Q: How does a small helical binder cover a patch of hydrophobic side chains while also satisfying the charges and backbone groups around it? That is the problem posed by this site on a DUF2147 domain-containing protein from an unclassified Rheinheimera.

The target sequence is: MFYNAFISLSLIITFVSFPVFSQSCDIAGIWKHAEKDVSLLLDTSLQTIKVKQHSLNAGAQGLTVVKNLLPDVAQPNLWSGDIYSADINAFVPVQLKSPDCTTLLITDNAESKKEILRLIRY

The starting minibinder, of 65 residues, is: SEELEEMIIKMAVGLMSKEMIEYLLRKLDEEPDDEESRERKERLRRILEEELRRYKEEEEEEEEQ

This is the structural model for those sequences.
């Protein structure tokens, strides 16, 4: 019993000590907006999140919601990017988190960390 | 173009929660009028108000059921 627990802990510790750069979710693919009938395509090669389908606004298809999507070098499951802000008609920096690899939370970089978008794996 | 700008604003507003729409409408009312940005802000206000009306219509339909 204790022998198996120590082996498991040692393996976990050894694995956790591996450089952080090597371990994060693969967030590429199709995501659904948590509240609206909208799907988005996240493309890590293009570093973008674009509208794939929007039930109430077909003209939105292909438009860029987030650009410059880059993984954080130090923190797993954390990304940076720029989201389009209609308020100022410009892209503004945001953080993206996916701690469970099935939910993607996009928050502003301000002190409040206000949630801007919540996406669910499709 | 103006058509493209309107489509982009509609895309962004269409992703917003009701609370965010209400917040931005208040923010637009509180900001000083700037001639250079007036037309853009009026377009944004119109689009925000349209989306807010959709939320209110949806709420009325749920109450009637």
């Amino acid at each position: 019993m204790f022998y198996n627990a120590f082996i498991s802990l040692s393996l976990i510790i050894t694995f956790v000590s591996f450089p952080v750069f090597s371990q994060s979710c693969d967030i590429a693919g199709i995501w659904k907006h948590a509240e609206k009938d909208v799907s988005l395509l996240l493309d890590t090669s293009l570093q973008t999140i674009k509208v794939k389908q929007h039930s109430l606004n077909a003209g939105a298809q292909g438009l860029t919601v987030v650009k410059n999507l880059l993984p954080d070098v130090a923190q797993p499951n954390l990304w940076s990017g720029d989201i389009y802000s209609a308020d100022i008609n410009a892209f503004v920096p945001v953080q993206l988190k996916s701690p469970d690899c099935t939910t993607l939370l996009i928050t502003d970089n301000a002190e409040s960390k206000k949630e801007i978008l919540r996406l669910i794996r499709y | 173009s103006e058509e493209l700008e309107e489509m982009i604003i509609k895309m962004a507003v269409g992703l917003m929660s009701k609370e965010m729409i209400e917040y931005l409408l208040r923010k637009l009312d509180e900001e000083p009028d700037d001639e250079e940005s007036r037309e853009r802000k009026e377009r944004l206000r119109r689009i925000l108000e349209e989306e807010l009306r959709r939320y209110k219509e949806e709420e009325e339909e749920e109450e009637e059921q």

A: The binder's first helix lies against the hydrophobic patch, and its other two helices reach the surrounding residues. All structures and outcomes here are computed predictions, with no experimental measurement behind them.

Q: Binder Met20, in the second helix, rests against target Lys114. What does M20L do?

A: The change is predicted to be harmful, so the starting sequence remains the working design. Leucine still touches target Lys114, and the contacts do not explain the loss.

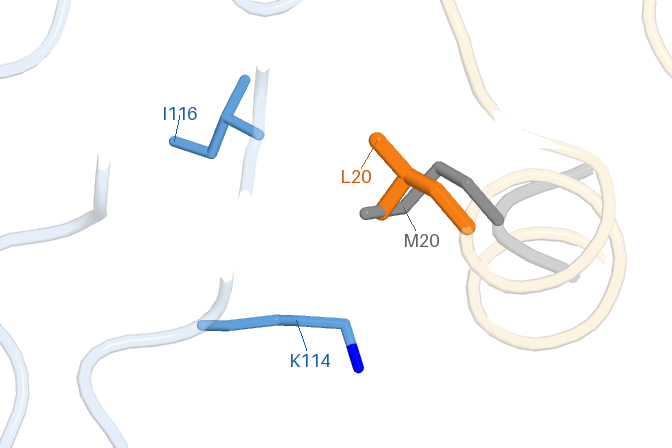
M20L beside target Lys114 and Ile116, with the old side chain gray, the new one orange and target residues blue. Here and below, any dashes link polar atoms that lie close in one sampled model; the text counts only contacts that most of the models share.

Q: In the third helix, binder Arg40 hydrogen-bonds to the backbone of target Ala86 and Asp87 and leans on target Ile88 and Asn89. How does R40N fare?

A: It is predicted to be severely damaging, and no reliable binding arrangement emerges. Asparagine is probably too short to reach the backbone groups that arginine engages.

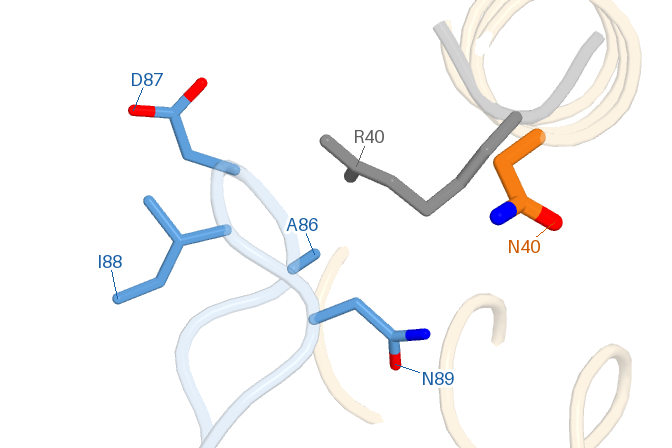
R40N with target Ala86, Asp87, Ile88 and Asn89.

Q: Further along that helix, binder Tyr55 lies against target Lys36 and hydrogen-bonds to it. What about Y55R?

A: This is predicted to be very harmful. The variant cannot be placed on the target with confidence, plausibly because a ring that supports the lysine gives way to a positive charge that repels it.

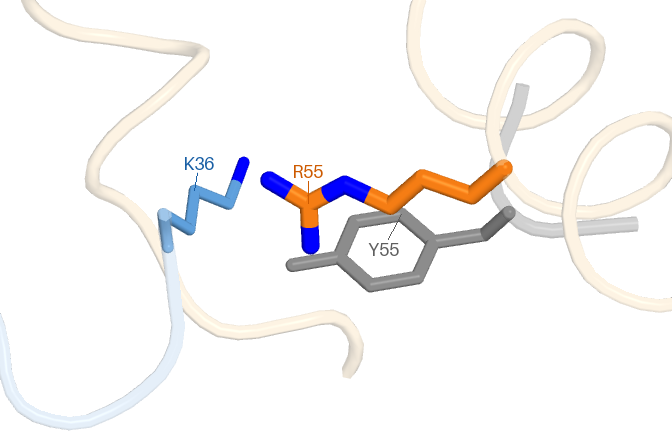
Y55R near target Lys36, with the variant overlaid on the working design's pose.

Q: Binder Ile8, in the first helix, contacts target Leu63 and Tyr84. What happens with I8K?

A: I8K is predicted to be helpful and enters the working design. Lysine keeps the contact with target Tyr84 but leaves Leu63, while binder Ile9 gains a contact with target Ala86. The lysine's carbon chain may cover the ring while its charged tip stays in water.

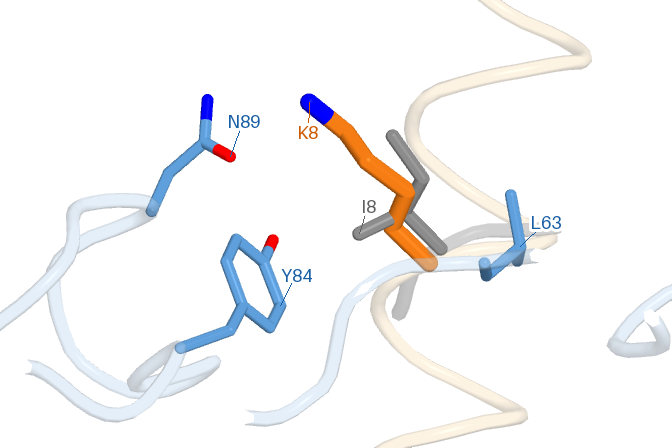
I8K with target Leu63, Tyr84 and Asn89.

Q: Next door, binder Met7 sits against target Gly59. And M7R?

A: That is predicted to be advantageous, and it is carried forward. Arginine hydrogen-bonds to the backbone of target Gly59 and lies along target Leu63. It seems to suit the edge of the patch by offering both a nonpolar stem and a hydrogen-bond donor.

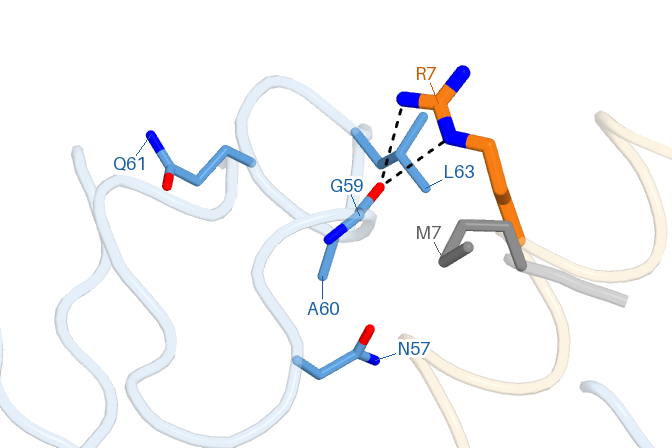
M7R with target Asn57, Gly59, Ala60, Gln61 and Leu63.

Q: Binder Ala12, also in the first helix, touches target Tyr84. What comes of A12F?

A: The change is predicted to be highly damaging, leaving no dependable model of the complex. The likely cause is crowding, since a space that fits a methyl group may have no room for a ring.

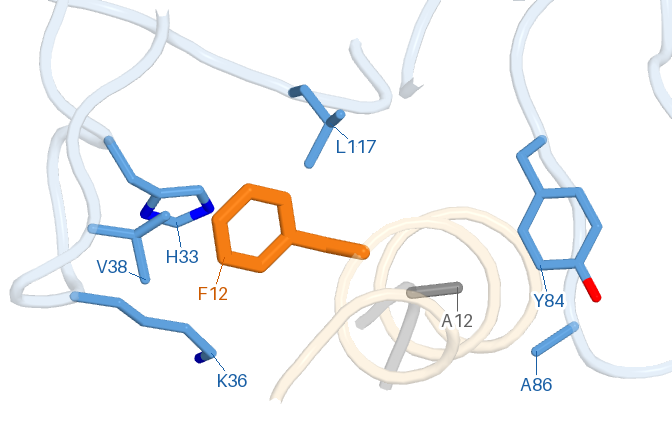
A12F amid target His33, Lys36, Val38, Tyr84, Ala86 and Leu117.

Q: Its neighbor, binder Val13, only grazes target Lys36. How does V13I compare?

A: It is predicted to be harmful, so valine stays. Isoleucine brushes target Lys36 and Ala86, and binder Met20 picks up target Ile116, but binder Met11 loses target Val65. The extra bulk may nudge the helix out of its seat.

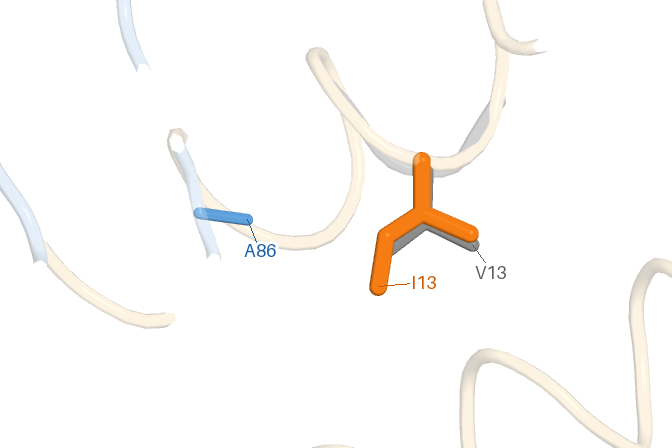
V13I beside target Ala86.

Q: Binder Glu31, in a loop, sits near the like charge of target Asp87, and binder Leu44, in the third helix, rests on target Ala86. What if E31L and L44W come together?

A: Together they are predicted to be severely harmful, and the binder's placement becomes uncertain. Tryptophan may be too large for the space, outweighing any relief of repulsion, but the two effects cannot be separated.

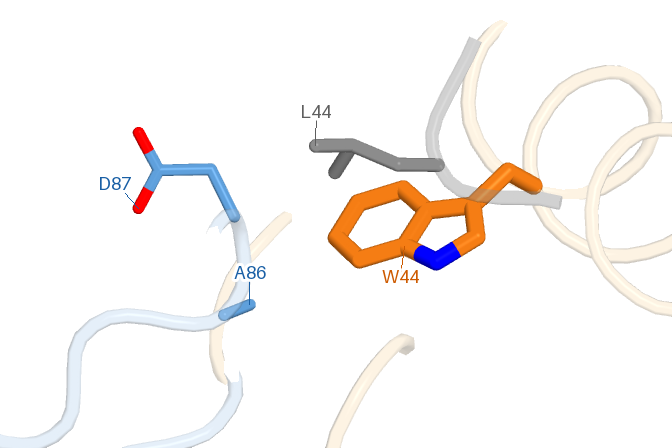
L44W with target Ala86 and Asp87.

Q: In the working design, binder Glu5 in the first helix touches target Asn89, and binder Arg40 hydrogen-bonds to the backbone of target Asp87. What about E5Q with R40K?

A: The pair is predicted to be damaging and is left out. Binder Gln5 hydrogen-bonds to target Tyr84 and Asn89, but binder Lys40 has no lasting partner. Target Asp87 gains a contact with binder Leu44 and is no longer close to binder Glu31. Losing the backbone bond may outweigh these gains, though either change could be responsible.

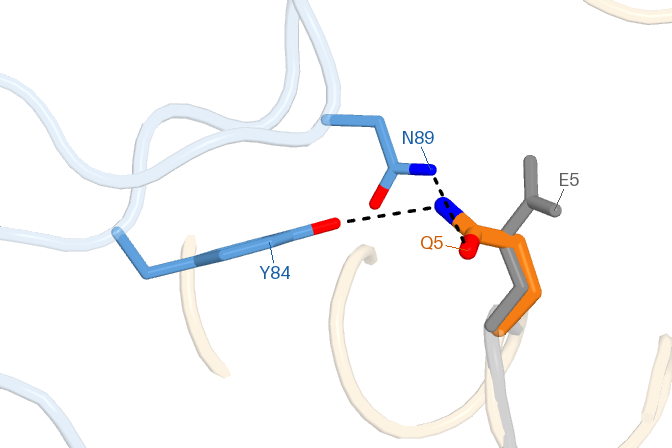
E5Q with target Tyr84 and Asn89.

Q: And E5R alone, replacing the binder glutamate that touches target Asn89?

A: The charge reversal is predicted to be harmful. Arginine still meets target Asn89, while binder Leu24 loses its contact with target Asp87. Another positive charge near binder Arg7 and Lys8 might unsettle the helix, but that is speculative.

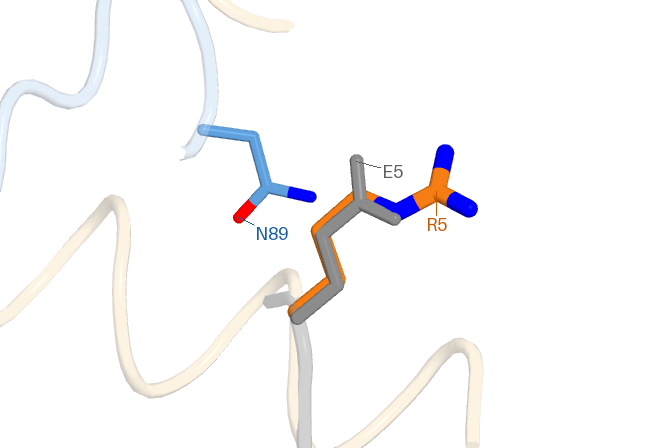
E5R beside target Asn89.

Q: Binder Lys8 lies against target Tyr84. What does K8F do?

A: It is predicted to be tolerated, with no real gain, so lysine remains. Phenylalanine touches both target Leu63 and Tyr84, as isoleucine does in the starting design. Reaching the leucine therefore does not seem to determine what works here.

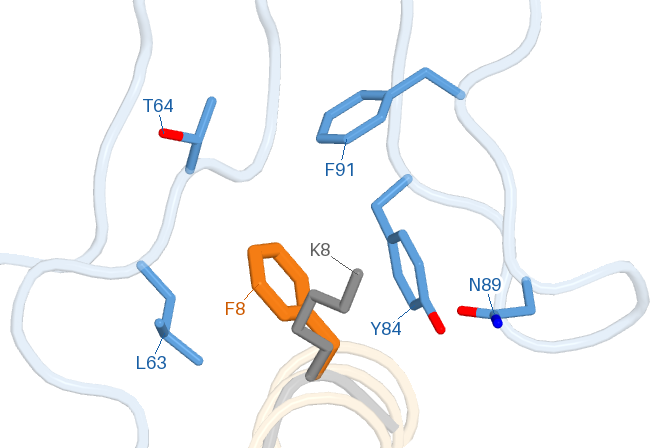
K8F with target Leu63, Thr64, Tyr84, Asn89 and Phe91.

Q: Binder Arg40 bonds to the backbone of target Asp87, while binder Glu42, on the same helix, has no regular target partner. How do R40Y and E42R fare together?

A: They are predicted to be advantageous, and both join the working design. Binder Tyr40 hydrogen-bonds to the backbone of target Ala86 and rests against target Asn89, while binder Arg42 makes no lasting contact. Binder Glu5 and Ile9 ease away from target Asn89 and Ala86, respectively. A rigid ring bearing a hydroxyl may serve this loop well, although the gain belongs to the pair.

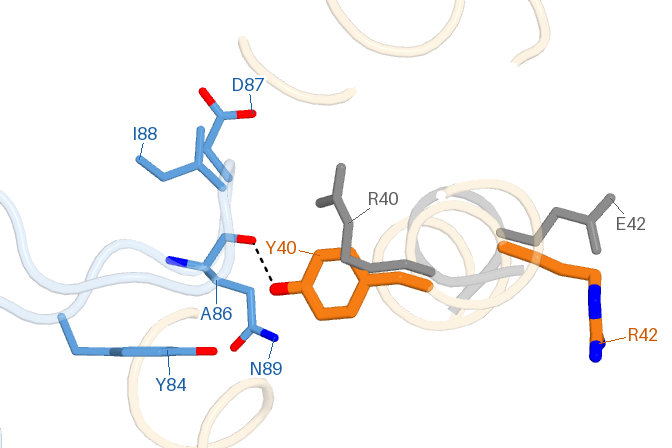
R40Y and E42R with target Tyr84, Ala86, Asp87, Ile88 and Asn89.

Q: Binder Ile9, in the first helix, now just skims target Tyr84 and Ala86. What about I9A?

A: Trimming it is predicted to be harmless but brings no advantage, so isoleucine stays. Alanine skims the same residues, and binder Lys27 settles against target Asp87. The larger side chain apparently contributes little.

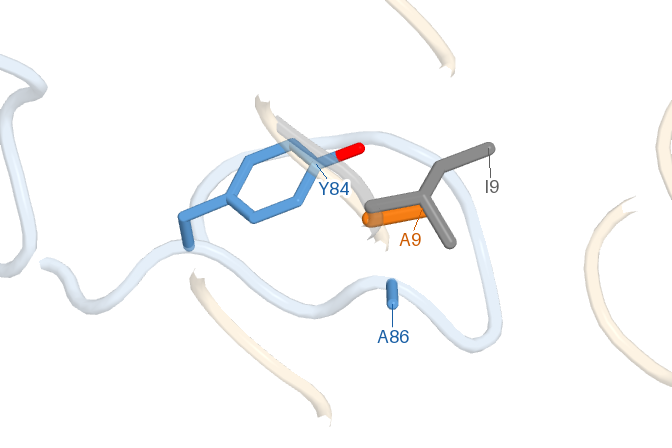
I9A with target Tyr84 and Ala86.

Q: Binder Glu58, late in the third helix, makes no consistent contact with the target. What happens with E58A?

A: It is predicted to be neutral and is not adopted. Alanine has no target partner either, which probably explains the indifference. A hydrogen bond appears between the backbone of binder Gly14 and target His54, without evident benefit.

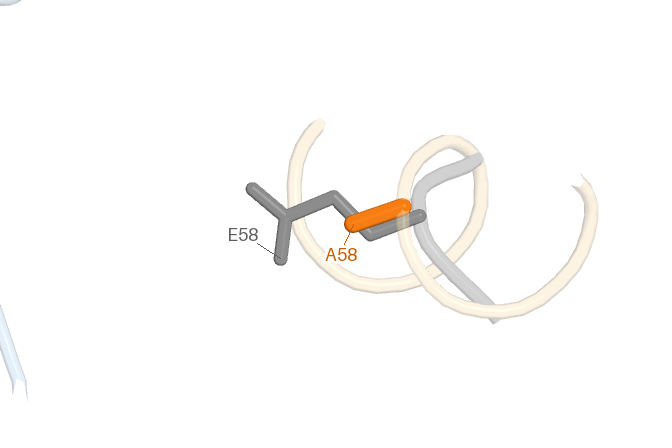
E58A, with no target residue near enough to draw.

Q: Suppose E58A comes with I21V, in the binder's second helix, where Ile21 likewise has no stable target contact?

A: The combination is predicted to be tolerated, about level with the working design, which stays as it is. Neither new side chain engages the target. Binder Gly14 again bonds to target His54, and binder Lys27 leans on target Asp87, but these additions seem to matter little.

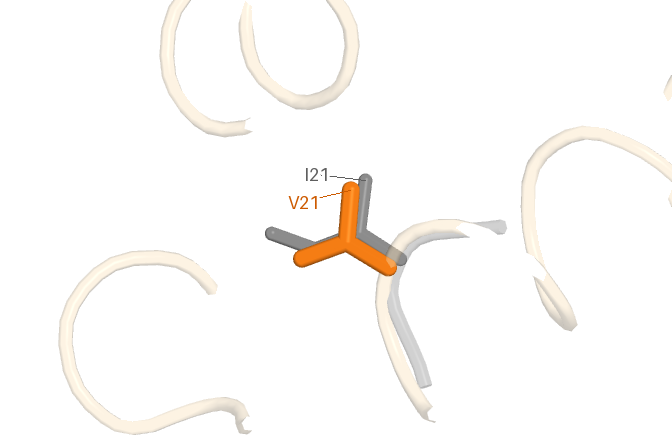
I21V, with no target residue within drawing range.

Q: Binder Met20 is now only in light contact with target Lys114. What does M20D do?

A: This change is predicted to be harmless, without improving matters, and methionine is retained. Aspartate forms a salt bridge with target Lys114. The attraction may only just repay the cost of drawing water away from both charges.

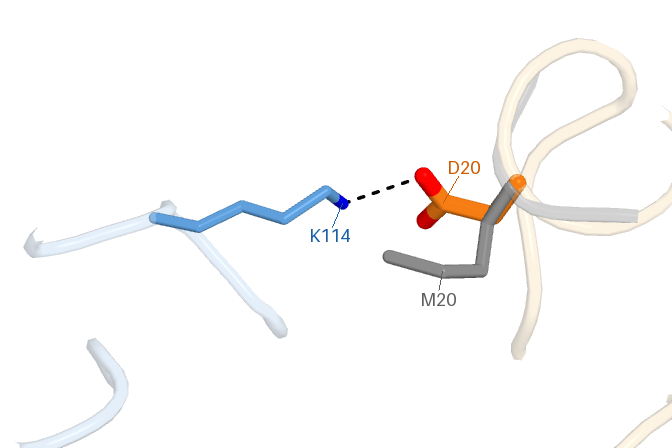
M20D beside target Lys114.

Q: Binder Met11, in the first helix, nestles among target Val51, Ala60, Leu63, Val65 and Tyr84. How about M11R?

A: It is predicted to be extremely damaging, and no trustworthy bound arrangement results. Arginine would presumably bury a charge in a hydrophobic pocket that offers nothing to balance it.

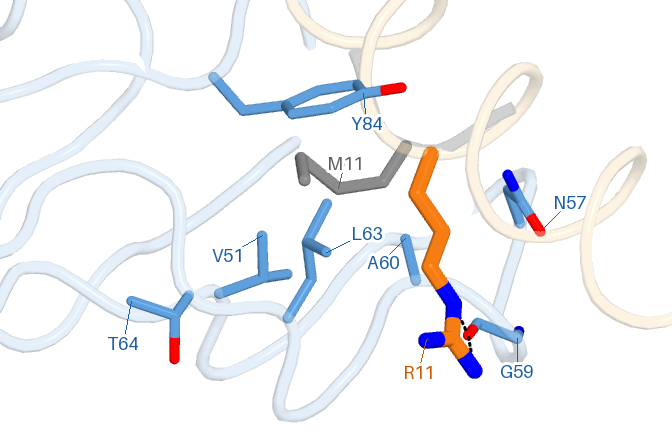
M11R among target Val51, Asn57, Gly59, Ala60, Leu63, Thr64 and Tyr84.

Q: What if M20D is paired with K41R? Binder Met20 grazes target Lys114, and binder Lys41, in the third helix, has no persistent target contact.

A: The pair is predicted to be neutral, and neither change is kept. Binder Asp20 again makes the salt bridge to target Lys114, while binder Arg41 finds no partner. The resemblance to M20D alone suggests that K41R adds little.

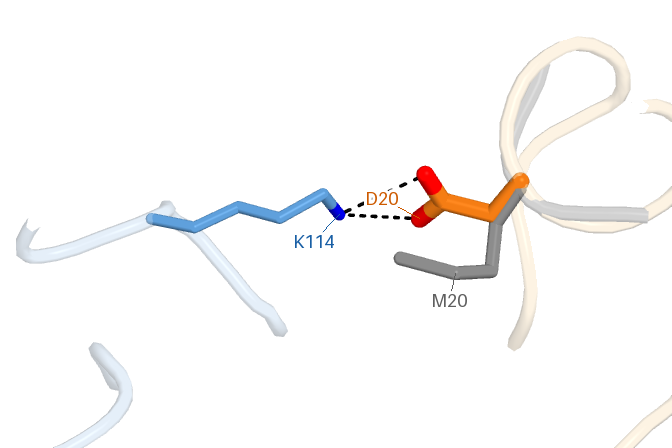
M20D in the paired variant, with target Lys114.

Q: Binder Leu4, in the first helix, brushes target Leu63, and binder Lys27, in the second, forms a salt bridge with target Asp87. What comes of L4S with K27Y?

A: These changes are predicted to be harmful. Neither new residue holds a target contact, although binder Gly14 gains its bond to target His54 and binder Glu31 is no longer near target Asp87. The lost salt bridge is a plausible cause, but serine also favors a helix less than leucine does, so the blame is uncertain.

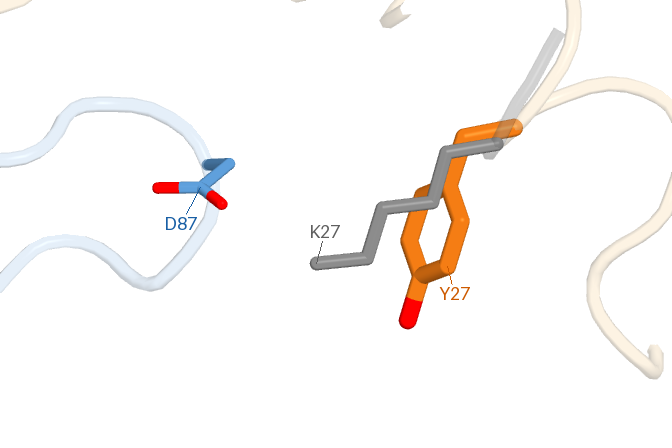
K27Y beside target Asp87.

Q: Which design comes out best overall?

A: It is the working design carrying M7R, I8K, R40Y and E42R. Together these changes are predicted to be highly advantageous over the start, and the interface is modelled with confidence.

Its sequence is: SEELEERKIKMAVGLMSKEMIEYLLRKLDEEPDDEESREYKRRLRRILEEELRRYKEEEEEEEEQ

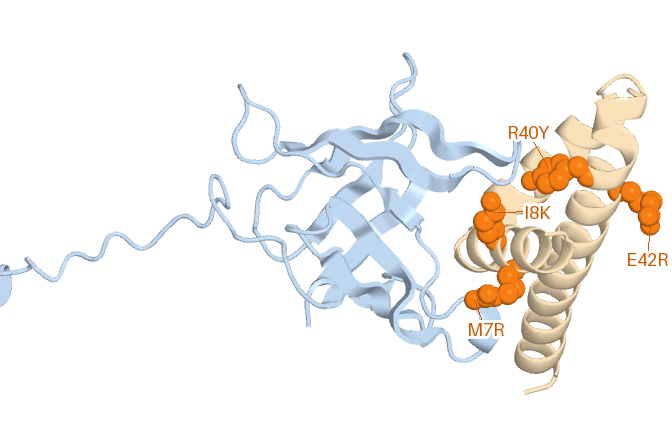
The final complex, with the target pale blue, the binder pale orange and side chains that differ from the start as orange spheres.

Q: What does this target want from a binder?

A: The predictions favor a hydrophobic center on the first helix. Binder Met11 fills the pocket around target Val51, Leu63 and Val65, and a small binder Ala12 fits against target Tyr84. Binder Leu15, which no variant tests, covers target His33, Val38, Val65 and Leu117, while the binder backbone from Gly14 to Met16 hydrogen-bonds to target His33 and Lys36.

At the rim, they favor side chains that pair a nonpolar body with a polar tip. Binder Arg7 reaches the backbone of target Gly59, and binder Lys8 lies on target Tyr84, where phenylalanine does about as well. Binder Tyr40, introduced alongside Arg42, reaches the backbone of target Ala86. Binder Tyr55 and Glu51 hold target Lys36, and binder Lys27 pairs with target Asp87.

On the binder, the predictions argue against a charge at position 11, added bulk at 12 or 13, leucine at 20, a short side chain at 40, and arginine at 5 or 55. An extra peripheral salt bridge or hydrogen bond does not by itself bring better predicted binding.